Interviewer: The target is a carrier domain-containing protein from Streptosporangiales.

Target sequence: MDQRTIEDLIIELVARDIRTDPESLRDRLEQTGDELPIDSLLAAEVVARLEAQCGVKLPTTAETARALRSVRDFAAIVLDLITAAARDQRVREGA

Starting nanobody, numbered sequentially: QVQLVESGGGLVQPGRSLRLSCAASGYSISILVMAWYRQAPGKQRELVASINVNGATTYADSVKGRFTISRDNGKNTVYLQMNSLKPEDTAVYYCNVPDDPYWGQGTQVTVSS

Modelled complex:
């Protein structure tokens, strides 16, 4: 499980919502330093779908909000959450 | 875009087993919750089983102890092992990712004498 796979999912979700193909979006991100072309409302929709599809919950913090502007930073938070959830399941069984 | 193709359905007698497969393409399922759903004639589609990225599973009460969901991320595939099949299990079975509006054609399972 790696960050690139999560970046690809984010790109697919965003591309669907802005009605572009994922390859075109990927090329744009490479040109703009990973800046996602989304506003705060679209970001909330993408976060909700990603949470459902990966089985995670993103914190509602300013740090998270800033990270959502970059596909790389967005994916890094998600990877940390998936990794933490795996550890919590084994350690805190039955919570 | 993830494309999911279901297979392995068929006509079987009560008490028999089937193994359904869900082959994914487009990107890796390794970070995804994957689920099996079913829809019987005249009924709403219902969740049958789900499996998280870390392997944790959930099951509908009607299939607990008889059905097992599993995943093979290396093959980009999810499975549903269905044992002790009953006529009530007759349905079209679909796999999907939660909150994805796209549904494949599914695979028919018919359990009849």
């Amino acid at each position: 499980m790696d960050q690139r796979t999560i970046e690809d999912l984010i790109i697919e979700l965003v591309a669907r919502d802005i009605r572009t193909d994922p390859e075109s979006l990927r090329d744009r991100l490479e040109q703009t330093g990973d800046e996602l072309p989304i506003d705060s409302l679209l970001a909330a929709e993408v976060v909700a779908r990603l949470e459902a599809q990966c089985g995670v919950k993103l914190p509602t913090t300013a740090e998270t909000a800033r990270a959502l502007r970059s596909v790389r930073d967005f994916a890094a938070i998600v990877l940390d959450l998936i990794t933490a959830a795996a550890r919590d399941q084994r350690v805190r069984e039955g919570a | 875009q993830v494309q999911l193709v279901e297979s392995g359905g068929g006509l079987v007698q009560p008490g028999r087993s089937l193994r359904l497969s869900c082959a994914a393409s487009g990107y890796s399922i390794s970070i995804l919750v994957m689920a099996w759903y079913r829809q019987a004639p005249g009924k709403q589609r219902e969740l049958v089983a789900s499996i998280n990225v870390n392997g944790a599973t959930t099951y509908a009460d009607s299939v607990k102890g008889r059905f097992t969901i599993s995943r093979d991320n290396g093959k980009n595939t999810v499975y549903l092992q269905m044992n002790s099949l009953k006529p009530e299990d007759t349905a079209v079975y679909y796999c999907n990712v939660p909150d994805d509006p796209y549904w494949g054609q599914g695979t028919q399972v018919t359990v009849s004498s």

Designer: All structures and binding effects here are computed predictions, not measurements.

Interviewer: The first mutant carries Y27R, I31V and V97P. Tyr27 touches target Leu9 and Glu12, Ile31 sits against Met1, Thr5, Ile6, Leu9 and Ile82, and Val97 meets Gln53.

Designer: Predicted binding is essentially unchanged, so the starting design remains the parent. Arg27 forms a salt bridge with target Glu12, but Val31 keeps only Thr5 and Ile6, and Pro97 loses contact. Gains and losses may cancel.

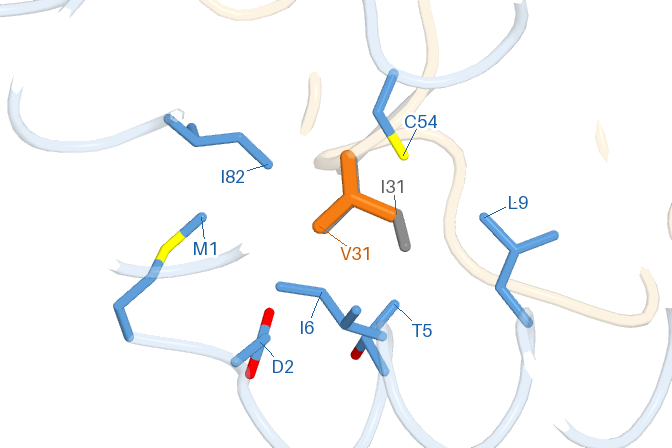
I31V near target Thr5, Ile6 and Leu9, with the old side chain gray, the new orange and target residues blue. Dashes in these pictures mark polar contacts in a single prediction; the description keeps to bonds found in a majority of the models.

Interviewer: What about S30G, V33F, V97S and D100E? Ser30 grazes target Thr5, Val33 touches Cys54 and shares a backbone hydrogen bond with Gln53, Val97 meets Gln53, and Asp100 pairs with Arg16.

Designer: Predicted binding is greatly reduced, with no reliable pose. Phenylalanine may crowd that backbone bond, though any of the four could contribute.

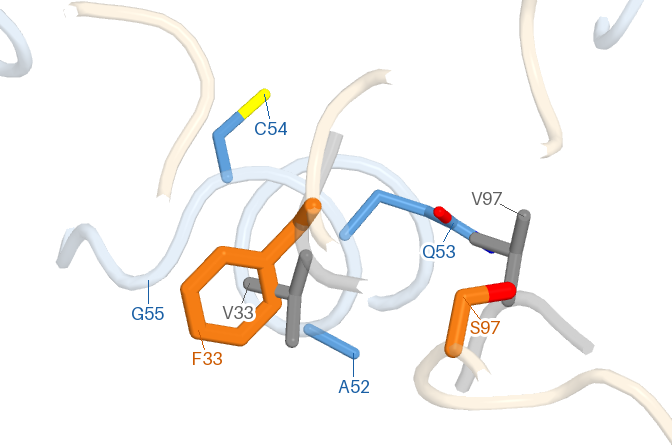
V33F and V97S near target Gln53 and Cys54.

Interviewer: And S30T, L32N, P98L and P101S? Ser30 grazes target Thr5, Leu32 touches Leu9 and Gln53, Pro98 touches Ala52 and hydrogen-bonds to Gln53, and Pro101 brushes Arg16 and Arg49.

Designer: They sharply reduce predicted binding, leaving the placement uncertain. Polar asparagine may replace leucine poorly, and losing both prolines could loosen CDR3.

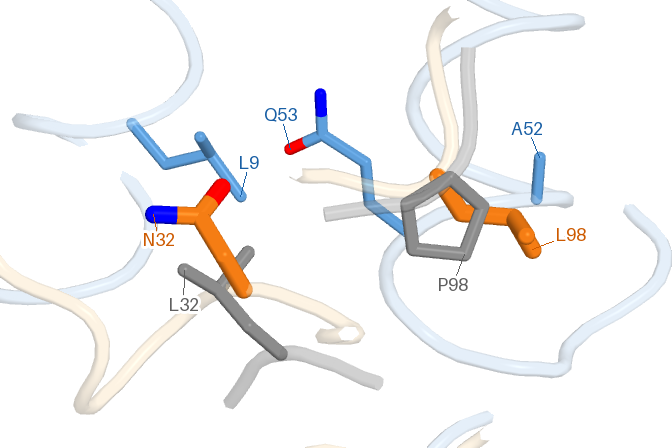
L32N and P98L near target Leu9, Ala52 and Gln53.

Interviewer: Take I31F, L32N, N54I and V97Y. Ile31 covers the target patch around Ile6, Leu32 touches Leu9 and Gln53, Asn54 meets Ala86, and Val97 meets Gln53.

Designer: No dependable complex emerges, and predicted binding is much reduced. Two aromatic rings may be too bulky where smaller aliphatic side chains fit.

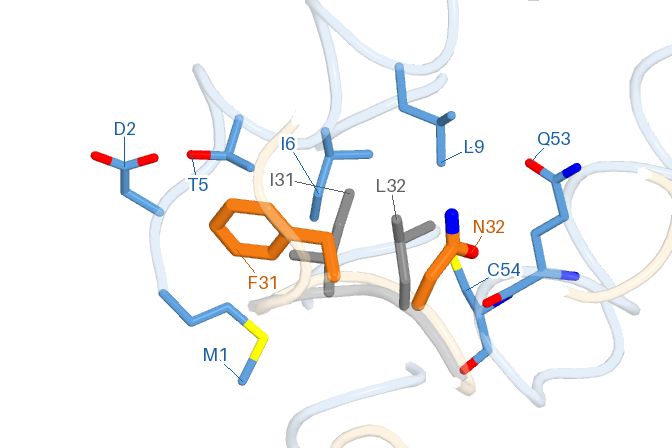
I31F and L32N overlaid on the parent's pose, near target Ile6, Leu9 and Gln53.

Interviewer: N52R and Y102R replace residues with no steady target contact. What happens?

Designer: Predicted binding is strongly reduced, without a trustworthy pose. The old contacts don't explain it; added positive charge near target Arg16 might.

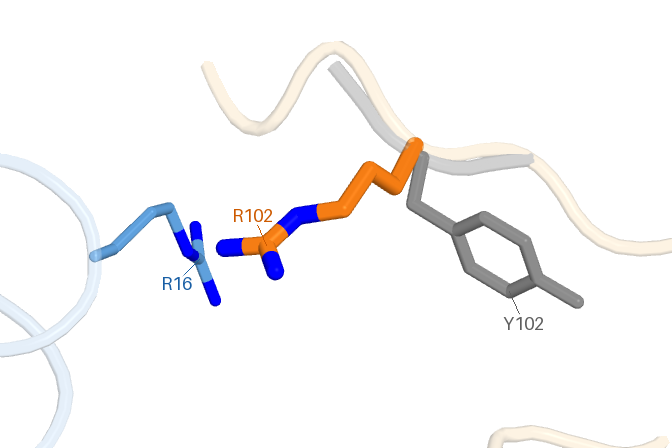
Y102R overlaid on the parent's pose, near target Arg16.

Interviewer: Suppose Y102R comes with D100E. Tyr102 has no steady partner, and Asp100 pairs with target Arg16.

Designer: Predicted binding is improved, making this the parent. Glu100 keeps the salt bridge, while Arg102 sits near the like-charged Arg16. Glutamate's longer reach may suit that pairing, and Y102R is evidently tolerable in this company.

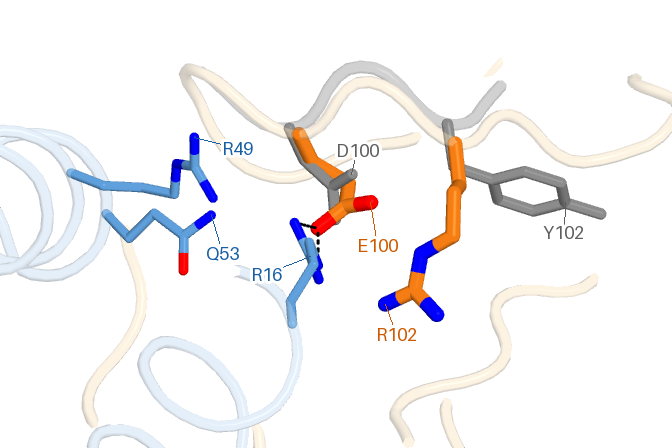
D100E and Y102R near target Arg16 and Arg49.

Interviewer: Next come Y27D, S30A, I31L and V33T. Tyr27 touches target Leu9, Ser30 grazes Met1, Ile31 covers the Ile6 patch, and Val33 bonds to Gln53's backbone.

Designer: The pose becomes unreliable, with predicted binding heavily reduced. Two hydrophobic contacts turn polar, and leucine branches differently from isoleucine; either could spoil the fit.

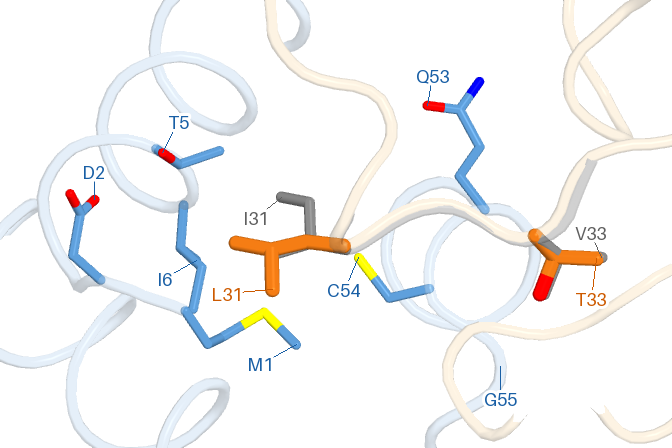
I31L and V33T overlaid on the parent's pose, near target Ile6 and Gln53.

Interviewer: How about Y27L, D99F and R102E? Tyr27 touches target Leu9, Asp99 touches Ala52, and Arg102 lies near Arg16.

Designer: These reduce predicted binding. Leu27 touches target Asp8 and Leu9, Phe99 keeps Ala52, and Glu102 finds no steady partner. Removing the apparent repulsion isn't enough, and losing an acid near target Arg49 may hurt.

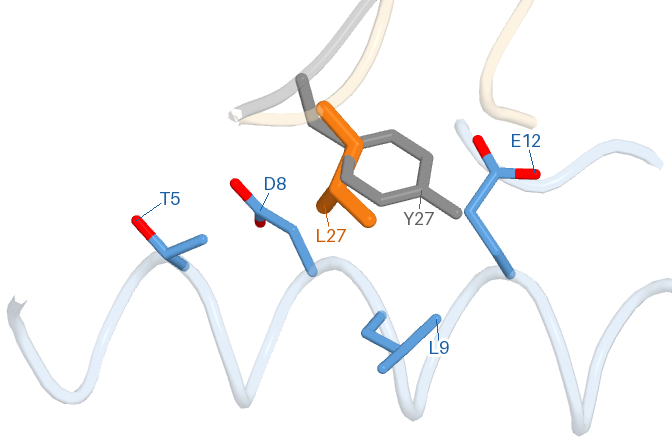
Y27L near target Asp8 and Leu9.

Interviewer: Consider V33I, N52R, P98A and P101E. Val33 and Pro98 both hydrogen-bond to target Gln53, Pro98 also touches Ala52, Asn52 has no steady partner, and Pro101 brushes Arg16.

Designer: This mutant improves predicted binding and becomes the parent. Ile33 keeps the backbone bond and adds target Cys54 and Gly55, Arg52 hydrogen-bonds to Gly55's backbone, and Glu101 forms a salt bridge with Arg49. Binder Asn54 gains target Gln89. Together these probably outweigh Ala98's lighter contact.

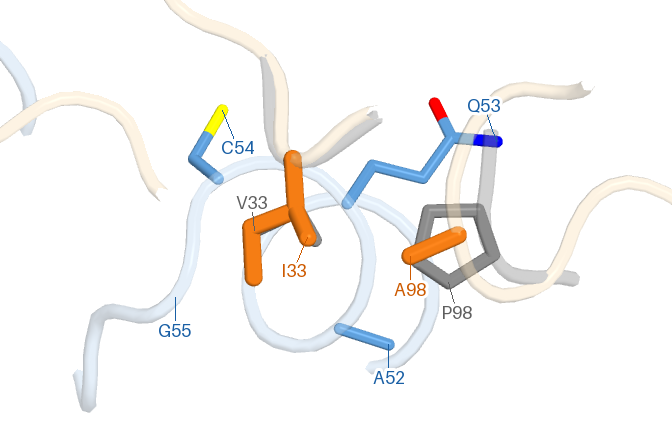
V33I and P98A near target Ala52, Gln53, Cys54 and Gly55.

Interviewer: A98P, E100D and E101P restore starting residues. Ala98 skims target Ala52 and Gln53, while Glu100 and Glu101 pair with Arg16 and Arg49.

Designer: Predicted binding is greatly reduced, and no convincing pose remains. Proline cannot make Glu101's salt bridge, and the original loop may not suit the other mutations now present.

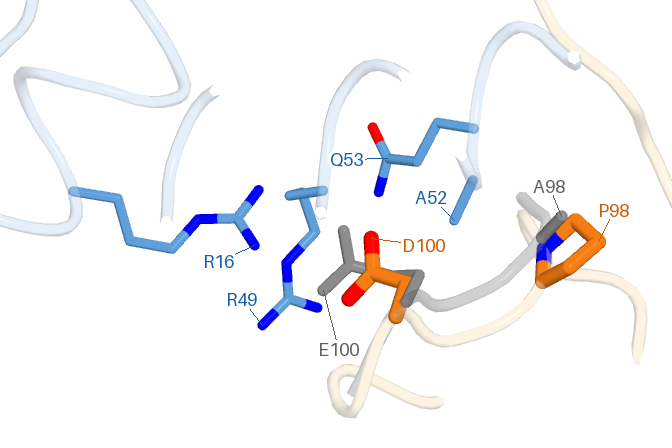
E100D and A98P overlaid on the parent's pose, near target Arg16, Arg49 and Gln53.

Interviewer: What of S28D, G55D and T58K? Ser28 grazes target Thr5, Gly55 grazes Gln89, and Thr58 has no steady contact.

Designer: With predicted binding improved, this becomes the parent. Asp28 rests on target Thr5, Asp55 brushes Arg92, and Lys58 stays free. Binder Val2 gains target Glu12, Val53 gains Ala86, and Asn54 trades Gln89 for a hydrogen bond to Asp88's backbone, while Tyr27 leaves Leu9. The benefit may come from the interface resettling.

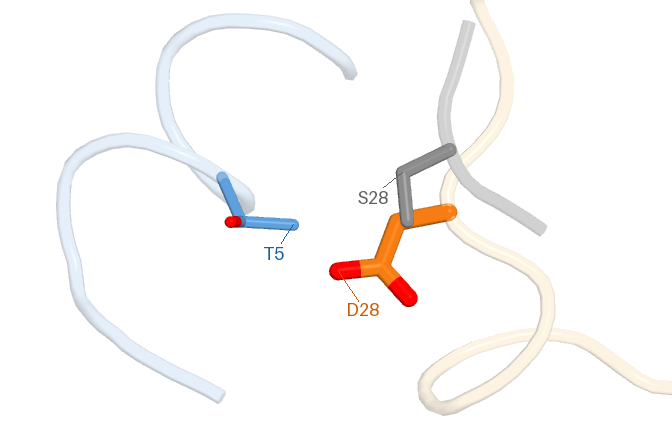
S28D beside target Thr5.

Interviewer: Now D28T, I33L and N54I. Asp28 touches target Thr5, Ile33 lies along Gln53 to Gly55, and Asn54 touches Ala86 and hydrogen-bonds to Asp88 and Arg92.

Designer: The result is sharply reduced predicted binding and an uncertain placement. Isoleucine lacks the amide that bonds to target Asp88, one plausible cause.

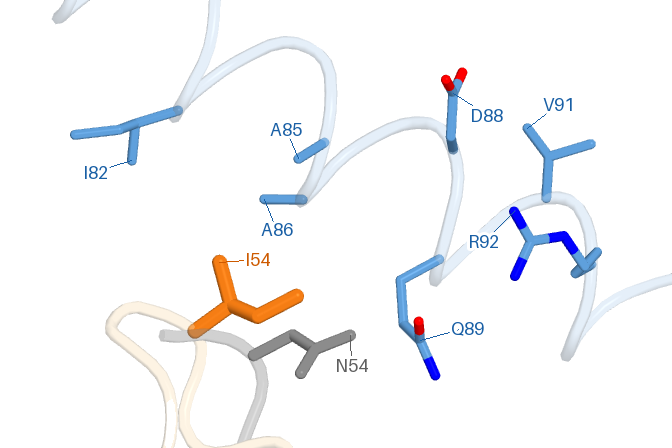
N54I near target Ala86, Asp88 and Arg92.

Interviewer: And I31L with E100Q? Ile31 covers the target's Ile6 patch, and Glu100 pairs with Arg16.

Designer: Conservative as they look, they leave predicted binding much reduced and the pose unreliable. Glutamine loses the salt bridge's charge, and leucine changes the packing shape; their effects can't be separated.

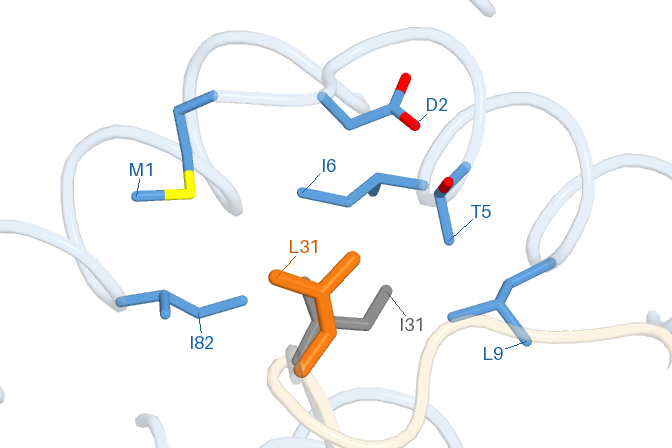
I31L near target Met1, Thr5, Ile6, Leu9 and Ile82.

Interviewer: What about N54S and D55Q? Asn54 contacts target Ala86, Asp88 and Arg92, and Asp55 brushes Arg92.

Designer: Predicted binding is reduced. Ser54 touches target Gln89 and Gln55 just skims it. Both of Asn54's hydrogen bonds disappear, which probably matters.

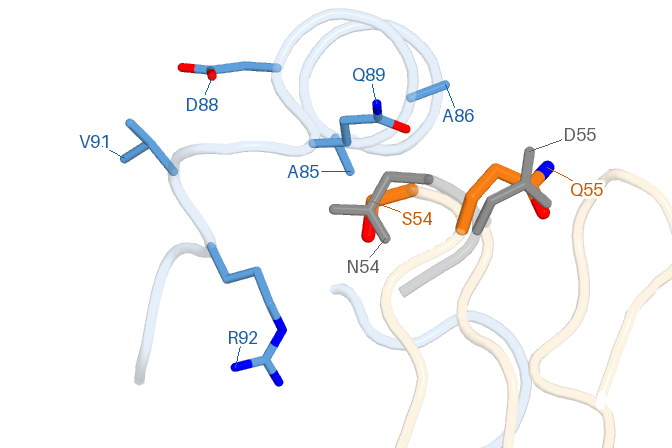
N54S and D55Q near target Asp88, Gln89 and Arg92.

Interviewer: Take S30D, N54R, D55S and A56T. Ser30 grazes target Met1, Asn54 bonds to Asp88 and Arg92, and Asp55 and Ala56 brush Arg92.

Designer: Here predicted binding is strongly reduced. Asp30 hydrogen-bonds to target Met1 and Thr56 to Gln89, but Arg54 keeps only Ala86 and Ser55 loses contact. Binder Tyr27 and Arg52 regain contacts while Val2 and Val53 lose theirs. The new bonds apparently don't compensate for the losses.

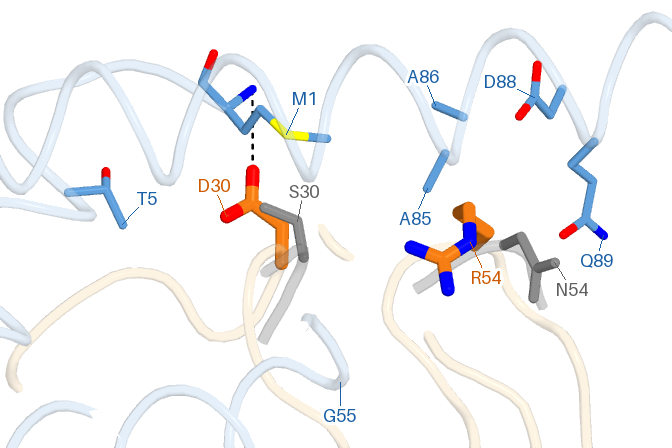
N54R and S30D near target Met1, Ala86 and Asp88.

Interviewer: How do Y27I, A98G, D99N and E100I fare? Tyr27 grazes target Arg16, Ala98's backbone bonds to Gln53, and Asp99 and Glu100 pair with Arg49 and Arg16.

Designer: They greatly reduce predicted binding, giving no credible pose. Removing two acids that face target arginines is a likely cause.

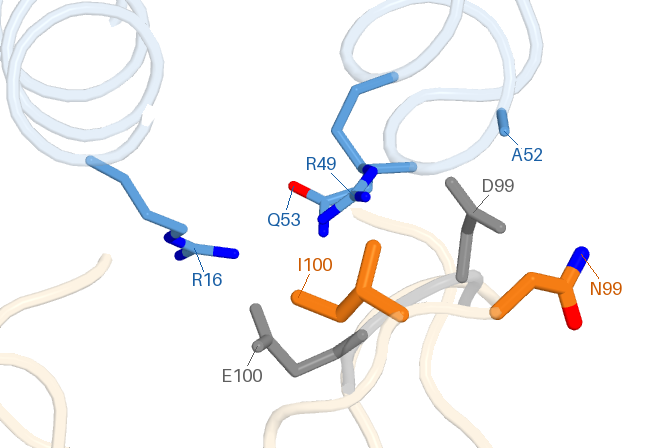
D99N and E100I overlaid on the parent's pose, near target Arg16 and Arg49.

Interviewer: And V97G with R102N? Val97 touches target Gln53, and Arg102, still near Arg16, now forms a salt bridge with Glu12.

Designer: Predicted binding is heavily reduced, with no dependable placement. Glycine gives up packing and may loosen the loop, while asparagine cannot form that salt bridge.

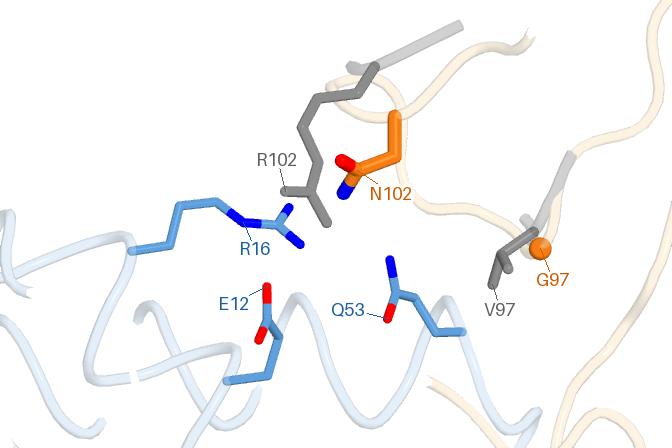
V97G and R102N overlaid on the parent's pose, near target Glu12, Arg16 and Gln53.

Interviewer: Consider L32V, V53L and A56R. Leu32 touches target Gln53, Val53 touches Ala86, and Ala56 brushes Arg92.

Designer: That combination reduces predicted binding. Val32 keeps target Gln53, Leu53 shifts to Cys54 and Ile82, and Arg56 lands near Arg92, where repulsion may contribute.

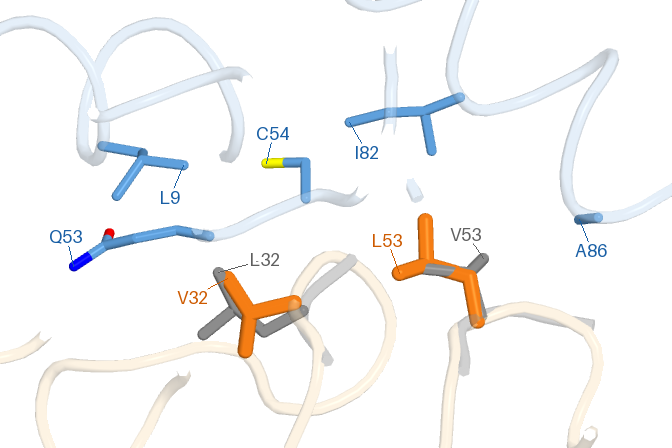
V53L and L32V near target Gln53, Cys54, Ile82 and Ala86.

Interviewer: Which design comes out best?

Designer: The parent carrying S28D, V33I, N52R, G55D, T58K, P98A, D100E, P101E and Y102R. Its modelled interface is confident, and predicted binding is greatly improved over the start.

Final sequence: QVQLVESGGGLVQPGRSLRLSCAASGYDISILIMAWYRQAPGKQRELVASIRVNDATKYADSVKGRFTISRDNGKNTVYLQMNSLKPEDTAVYYCNVADEERWGQGTQVTVSS

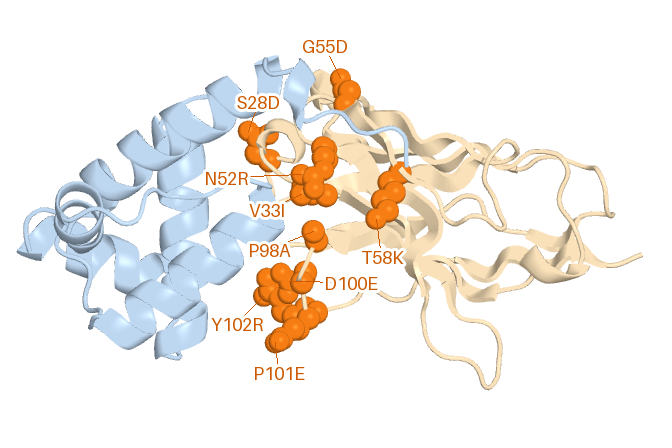
The final complex, with target pale blue, binder pale orange and side chains differing from the start as orange spheres.

Interviewer: What does this target want from a binder?

Designer: The predictions favor isoleucine at binder position 31, against target Met1, Thr5, Ile6, Leu9 and Ile82. They favor aliphatic Leu32, Ile33 and Val97 around target Gln53, with backbone hydrogen bonds from positions 33 and 98. In CDR2, Val53 suits target Ala86, and Asn54 bonds to Asp88 and Arg92. CDR3 supplies complementary charges: Asp99 and Glu101 for target Arg49, Glu100 for Arg16, and Arg102 for Glu12.

They disfavor aromatic bulk at binder positions 31, 33 and 97, leucine at 31, replacing Asn54, neutralizing the CDR3 acids, and positive charge beside target Arg92. Because mutations come in groups, each preference is an inference.